# Designing a minibinder for an addiction module antidote protein

The target is an addiction module antidote protein, or possibly one domain of it. Its binding site combines a loop near the N terminus with neighbouring helices, presenting aromatic side chains beside an acidic patch.

Target sequence: MSGETYTPWDSAEFLDDDEARIEYLKAALAENDPEFFAKAVGNVARAMGMTTVARGAQLGRPSLYKSLSGERDPRLGTVMRVLDALGVRLTVAPGSV

The starting minibinder, 85 residues long: SRLWRNPKGRKLLIAKKANRQKAVELLVVLDILFAQKKKAGGIDKREIEKRKPALIKELKETFAIIAKLKAQIKALKKELGIPDN

The predicted pose of the binder on its target:
């Protein structure tokens, strides 16, 4: 416990089923911000279990946390492996703009 | 499916989808606000902190509506003899 302070906001608490998780990732991706999307993937990973996700993505837990912290532009391969471990597939659609 | 063909079922499914979209949009907005990625300037940070409680309340209310809709859908499926998935 880090003292008195605040409970950090954690979107994972609201991501309790697959439909919510998919829609959340779509909305996050629409922000067109790779670091923000990486953070959103991390939120979903925590909702599903970081140890299991790290193993499925073939990453150590510290590396997974760093890659999905939202502080860095992650490698596409890392994002794809994590999404696969989450049971999520990327697809391509025509752009609206 | 048979739930979509029922006028009451269709209405519930549409409402659930709309509320889920709203809840997810609120969740993304809150993620942005809590990341504190905002314009330089102290006043912007203070104004953002004022908005968080109202947005959190709206998010929780939206999830409560979704839970009610899920319960109504489950009840209608039972009435119509449609198995749960």
């Amino acid at each position: 416990m880090s003292g008195e302070t605040y409970t950090p906001w954690d979107s994972a608490e609201f991501l309790d089923d697959d439909e919510a998780r998919i829609e959340y990732l779509k909305a996050a991706l629409a922000e067109n911000d790779p670091e923000f999307f990486a953070k959103a993937v991390g939120n979903v990973a925590r909702a599903m279990g970081m140890t299991t996700v790290a193993r499925g993505a073939q990453l150590g837990r510290p590396s997974l946390y760093k890659s999905l912290s939202g502080e860095r532009d992650p490698r596409l391969g890392t994002v794809m492996r994590v999404l696969d471990a989450l049971g999520v597939r990327l697809t391509v659609a025509p752009g609206s703009v | 499916s048979r739930l979509w063909r029922n006028p009451k079922g269709r209405k519930l499914l549409i409402a659930k989808k709309a509320n889920r979209q709203k809840a997810v949009e609120l969740l993304v907005v809150l993620d942005i606000l809590f990341a504190q990625k905002k314009k330089a300037g102290g006043i912007d940070k203070r104004e953002i902190e004022k908005r968080k409680p109202a947005l959190i309340k709206e998010l929780k209310e939206t999830f409560a509506i979704i839970a009610k809709l899920k319960a109504q859908i489950k009840a209608l499926k039972k009435e119509l003899g449609i198995p749960d998935n």

The binder meets this site with helices 1 and 2. Structures and outcomes alike are computed, and nothing here is measured in a laboratory. Each step mutates the binder and compares it with the baseline, the best design so far.

## The aromatic patch and its borders

Problem 1. Is the D31K/I32M/L59F variant predicted to bind worse than the baseline?

Solution. Yes, far worse. In the baseline, binder D31 hydrogen-bonds to target W9, S11 and Y24, while I32 rests on target F36 and L59 on target W9 and F14. The variant cannot be placed reliably. Lysine plausibly disrupts those hydrogen bonds, although any of the mutations could contribute.

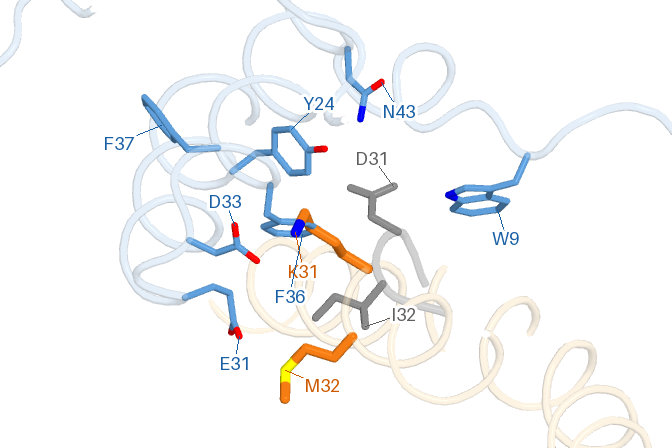
D31K and I32M, laid onto the earlier design's pose near target W9, Y24 and F36, with old side chains gray, new ones orange and target residues blue. In every panel, a dashed line is a polar contact in that particular model; only those that persist from model to model count as bonds in the text.

Problem 2. Is R20F/A35E/K37S favourable or unfavourable for predicted binding?

Solution. Neither; it looks neutral, so the baseline stays. Binder position 20 loses its salt bridge with target E19, and the new ring lies against target E19 and A20. Binder E35 gains a salt bridge with target K39, while K37S removes a hydrogen bond to the backbone of target G70. Gains and losses may cancel.

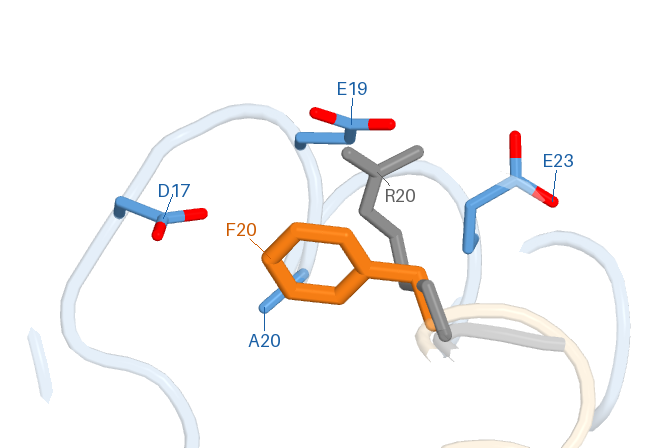
R20F beside target D17, E19, A20 and E23.

Problem 3. Does L27I/D31E/K70D gain or lose affinity compared with the baseline?

Solution. It loses a great deal of predicted affinity. With no dependable model of the complex, only the old contacts offer clues. Isoleucine reshapes a side chain nestled among target W9, F14, L15 and Y24, and glutamate lengthens the hydrogen-bonding aspartate. K70D puts an acid where a lysine pairs with target D17. All are plausible costs.

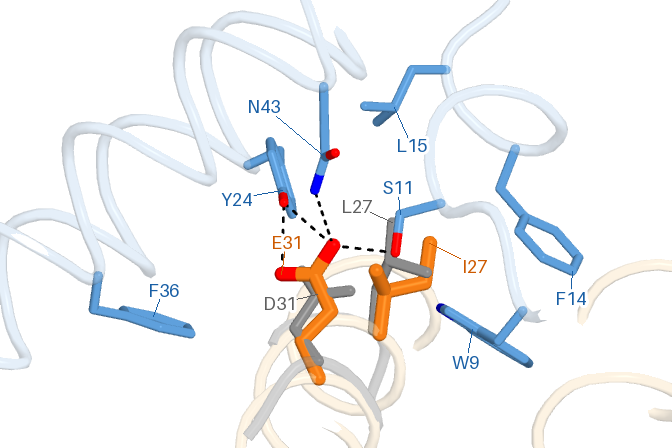
D31E and L27I among target W9, S11, F14 and Y24.

Problem 4. With L27M/I32K/A35D, does the binder become less sticky toward the target?

Solution. No, it is predicted to be about equally sticky, and the baseline stands. Flexible, nonpolar M27 keeps the leucine's partners. Binder K32 still touches target F36 and adds a salt bridge with target E31, while binder D35 makes no lasting contact.

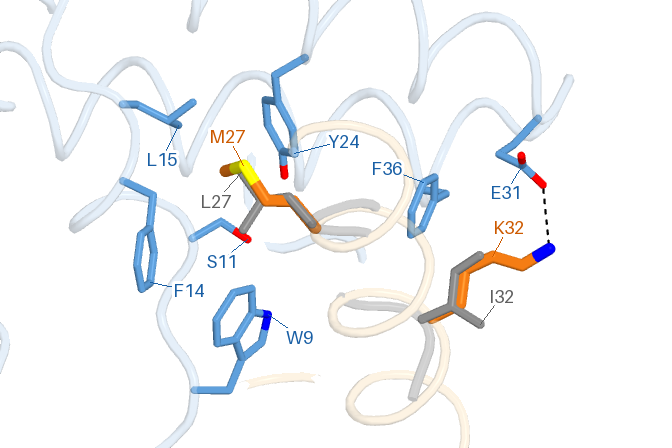
L27M and I32K with target W9, F14, Y24, E31 and F36.

Problem 5. Is I32A/I56V/K70E likely to hurt the interaction?

Solution. Yes, it is predicted to hurt badly. No trustworthy pose emerges. Shortening binder I32 and I56 may weaken their packing against target F36 and W9 respectively, and binder E70 may repel target D17. These effects cannot be separated here.

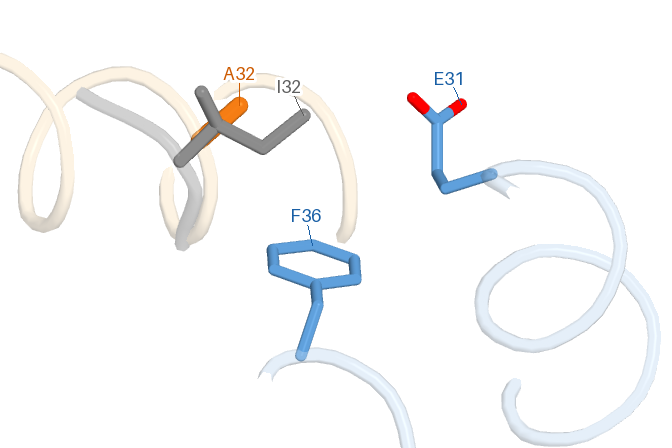
I32A near target E31 and F36.

Problem 6. With K16R/D31N/K70M, is binding tightened or loosened?

Solution. Greatly loosened, by the look of the prediction. The variant's placement is uncertain. Binder K16 only grazes target E19 in the baseline, so suspicion falls more on the other mutations. Asparagine removes the charge of binder D31 and turns a hydrogen-bond acceptor into a donor, while methionine cannot form a salt bridge with target D17.

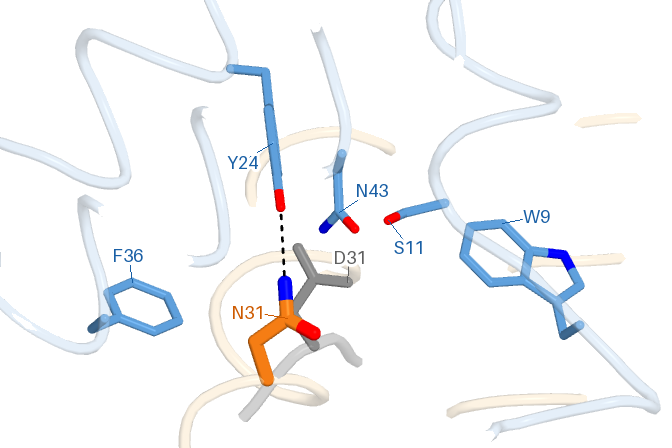
D31N beside target W9, S11 and Y24.

Problem 7. Is the V24N/L27Y/I56F variant worse at binding than the baseline?

Solution. Yes, its computed binding is far worse. No reliable complex is available to inspect. Binder V24, which lies against target E23 and Y24, turns polar, while binder L27 and I56, both touching target W9, become bulky aromatics. Crowding and a poorly satisfied amide are possible causes.

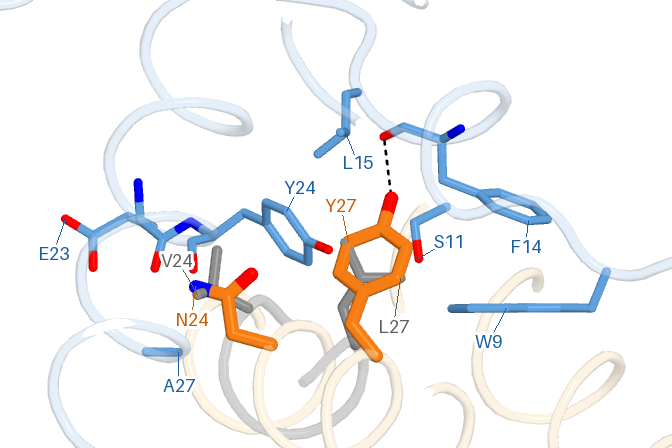
L27Y and V24N near target W9, F14, E23 and Y24.

## Along the face of helix 1

Problem 8. Is V24A favourable or unfavourable for binding?

Solution. Strongly favourable in the prediction, and V24A enters the baseline. Alanine touches target E23 and Y24 just as valine does. Elsewhere, binder R20 gains salt bridges with target D16 and D17, and binder K17 approaches the like-charged target K26. Binder D31 and L59 lose packing against target Y24 and W9 respectively. The smaller side chain may let the helix settle more comfortably against the target.

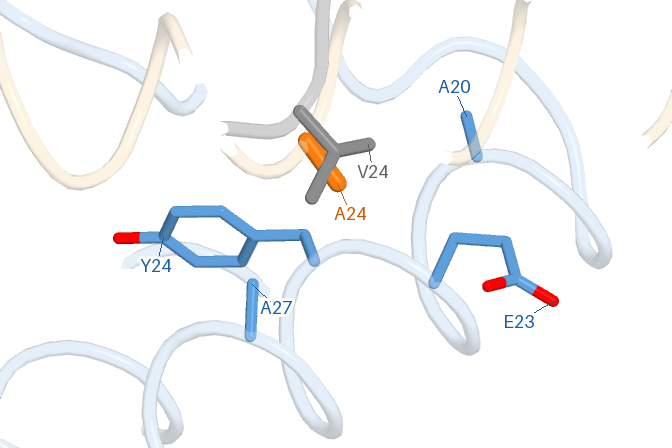
V24A facing target A20, E23, Y24 and A27.

Problem 9. Does R20F alone gain or lose affinity relative to this baseline?

Solution. It gains predicted affinity and is carried forward. Arginine's salt bridges with target D16 and D17 give way to a ring lying across target D17, E19 and A20, and binder F63 now reaches target A20. Covering this surface may be worth more than exposed charge pairs. The neutral result in step 2 involves other mutations and a different baseline, either of which could mask the benefit.

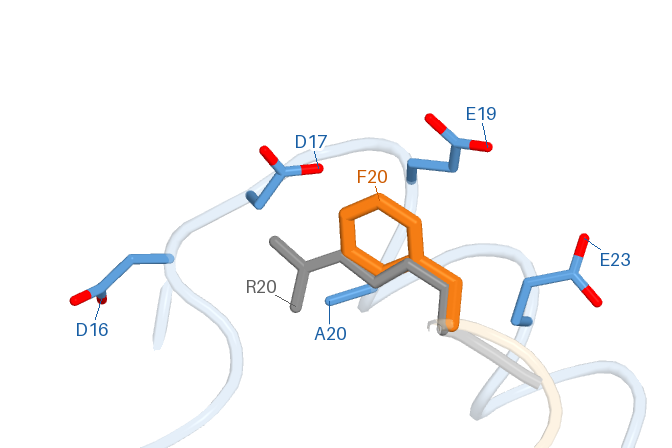
R20F with target D16, D17, E19 and A20.

Problem 10. With D31F, does the binder become less sticky?

Solution. Yes, it is predicted to be far less sticky. The variant finds no convincing pose, and phenylalanine cannot make aspartate's hydrogen bonds to target W9, S11 and Y24. This single mutation suggests that the position needs a polar partner despite its aromatic surroundings.

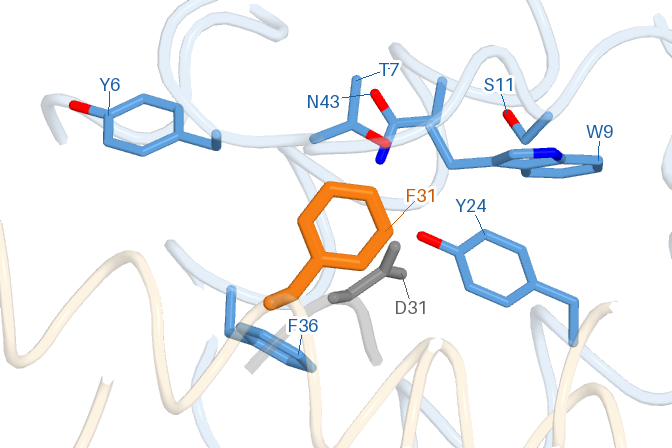
D31F among target W9, S11, Y24 and F36.

Problem 11. Is Q21H likely to hurt the interaction?

Solution. No, the modelled interaction stays about the same, and the baseline is kept. Glutamine leans on target E23, whereas histidine only brushes it, suggesting that this contact contributes little.

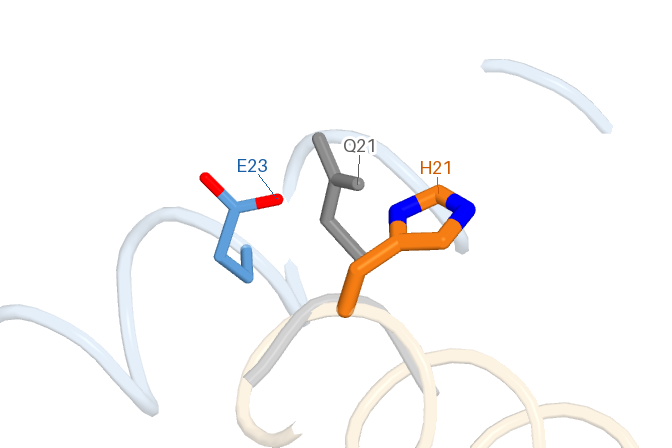
Q21H beside target E23.

Problem 12. With Q21R, is binding tightened or loosened?

Solution. Seemingly neither, as modelled, so binder Q21 stays. Arginine keeps the contact with target E23 and adds a salt bridge. Such pairs can earn little at an interface's edge, where water already stabilises both charges.

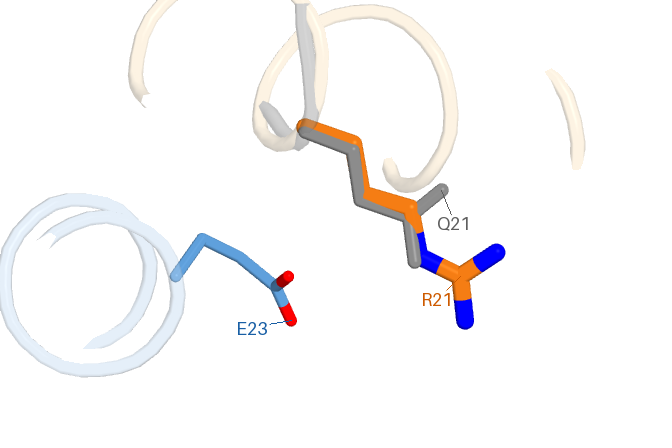
Q21R beside target E23.

Problem 13. Is the K16R variant worse at binding than the baseline?

Solution. No, it is predicted to be roughly equivalent, and is not adopted. Binder K16 forms a salt bridge with target E19 in this baseline, and arginine simply preserves it.

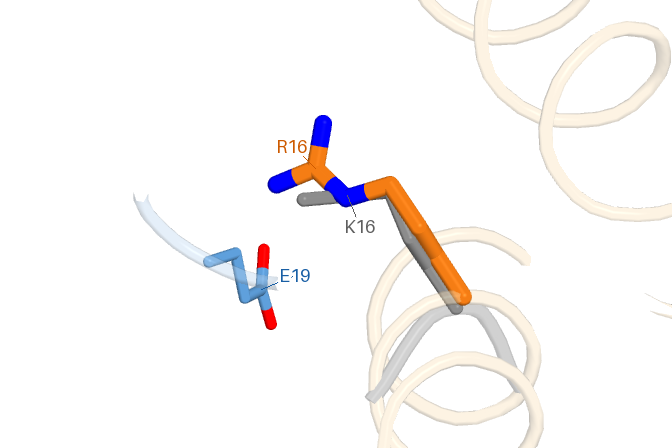
K16R beside target E19.

## Around the target's tryptophan

Problem 14. Is V29T/K37S/K52M favourable or unfavourable for binding?

Solution. Favourable, according to the prediction, and all three mutations join the baseline. Binder positions 29 and 37 have no persistent target contact before or after. On helix 2, M52 reaches target W9, which the lysine does not. Binder I32, L59 and K60 also gain contacts with target E31, W9 and F14 respectively. Extra nonpolar cover for the tryptophan is a plausible explanation, but no variant isolates K52M.

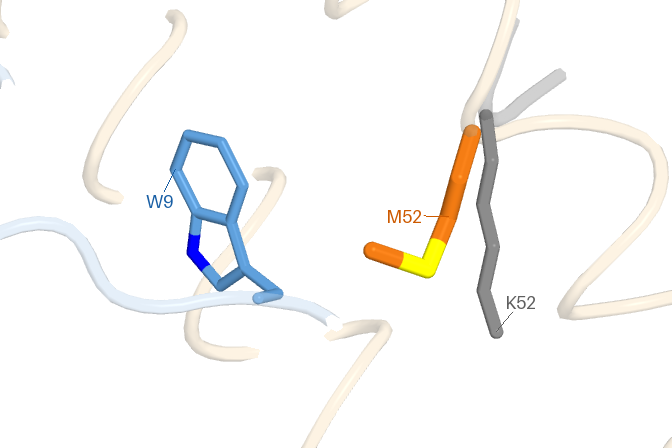
K52M beside target W9.

## In and around the acidic patch

Problem 15. Does F20Y gain or lose affinity compared with the baseline?

Solution. Neither; predicted affinity is about conserved, and binder F20 stays. Tyrosine keeps the ring's contacts, touches target E23 and hydrogen-bonds to target D17. That bond may only repay the cost of taking the hydroxyl out of water.

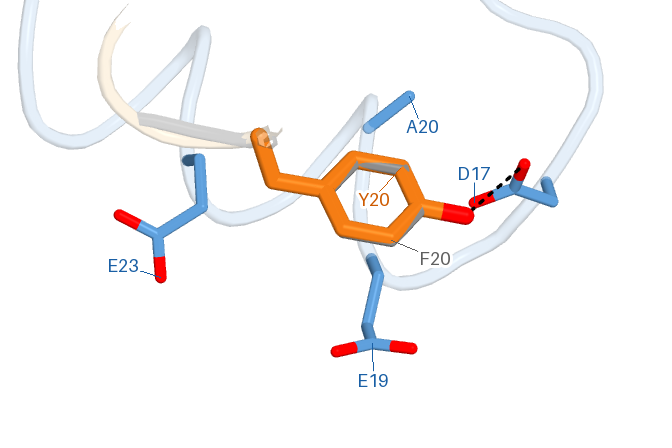
F20Y with target D17, E19, A20 and E23.

Problem 16. With A24Y, does the binder become less sticky?

Solution. Yes, it is computed to be far less sticky. The tyrosine retains contact with target E23 and Y24, reaches target L15 and A20, and hydrogen-bonds to the backbone of target F14. Binder D31 regains packing on target Y24, but binder Q21 and F63 lose touch with target E23 and A20 respectively. The added contacts do not explain the loss; the large ring may wedge the helices apart.

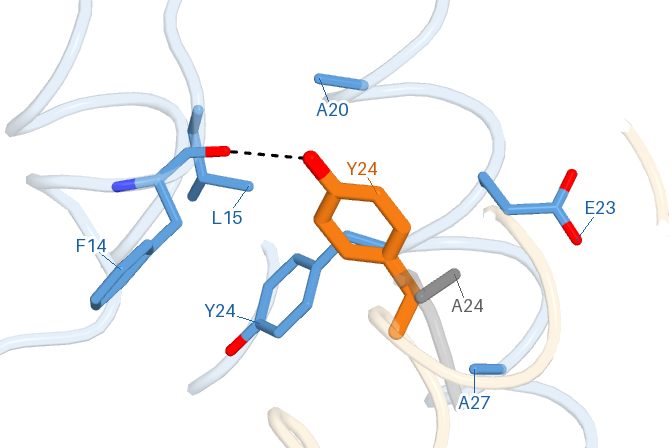
A24Y among target F14, L15, A20, E23 and Y24.

Problem 17. Is Q21R/L30M/K70Y likely to hurt the interaction?

Solution. No, the predicted interaction stays much the same, and the baseline is unchanged. Binder R21 adds a salt bridge with target E23, and M30 keeps leucine's contact with target W9. K70Y trades a salt bridge with target D17 for a hydrogen bond. Binder L59 and K60 lose contact with target W9 and F14 respectively, perhaps offsetting any gain.

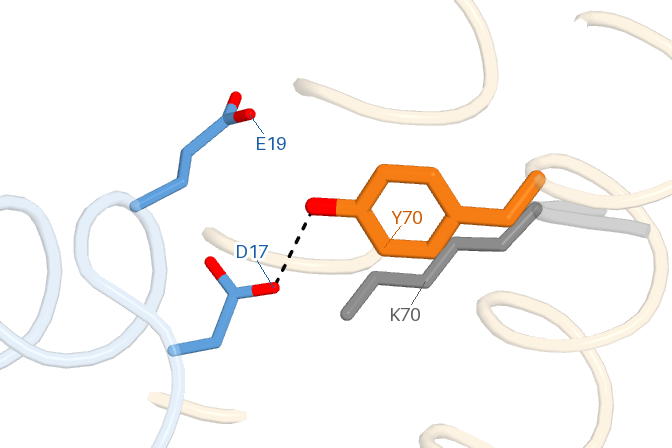
K70Y near target D17 and E19.

## The whole interface

The best design carries R20F/V24A/V29T/K37S/K52M. It is predicted to bind far better than the start, with a confidently modelled interface.

Its sequence: SRLWRNPKGRKLLIAKKANFQKAAELLVTLDILFAQSKKAGGIDKREIEKRMPALIKELKETFAIIAKLKAQIKALKKELGIPDN

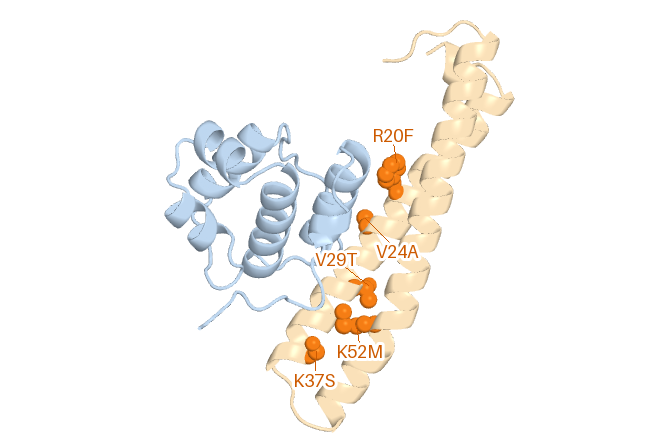
The final complex, with the target pale blue, the binder pale orange and side chains that differ from the start as orange spheres.

The predictions favour a binder that surrounds target W9 with nonpolar side chains: L27, L30 and F34 from helix 1, and M52, I56 and L59 from helix 2. Binder F63 covers target F14, while V28 and I32 meet target F36. Within this patch, binder D31 hydrogen-bonds to target W9, S11 and Y24. Every variant replacing it fares far worse, although only D31F is tested alone.

Toward the acidic patch, the predictions favour a small alanine at binder position 24 and an aromatic ring, phenylalanine or tyrosine, at 20. Binder positions 16 and 21 tolerate the single substitutions tried, and added salt bridges bring no clear benefit. Methionine at 27 or 30, lysine at 32 and tyrosine at 70 are tolerated in combinations.

The clearest things to avoid are bulk at binder position 24 and loss of binder D31. Isoleucine or tyrosine at 27, resizing I56 and placing an acid at 70 also look risky, but that evidence comes only from combined mutations.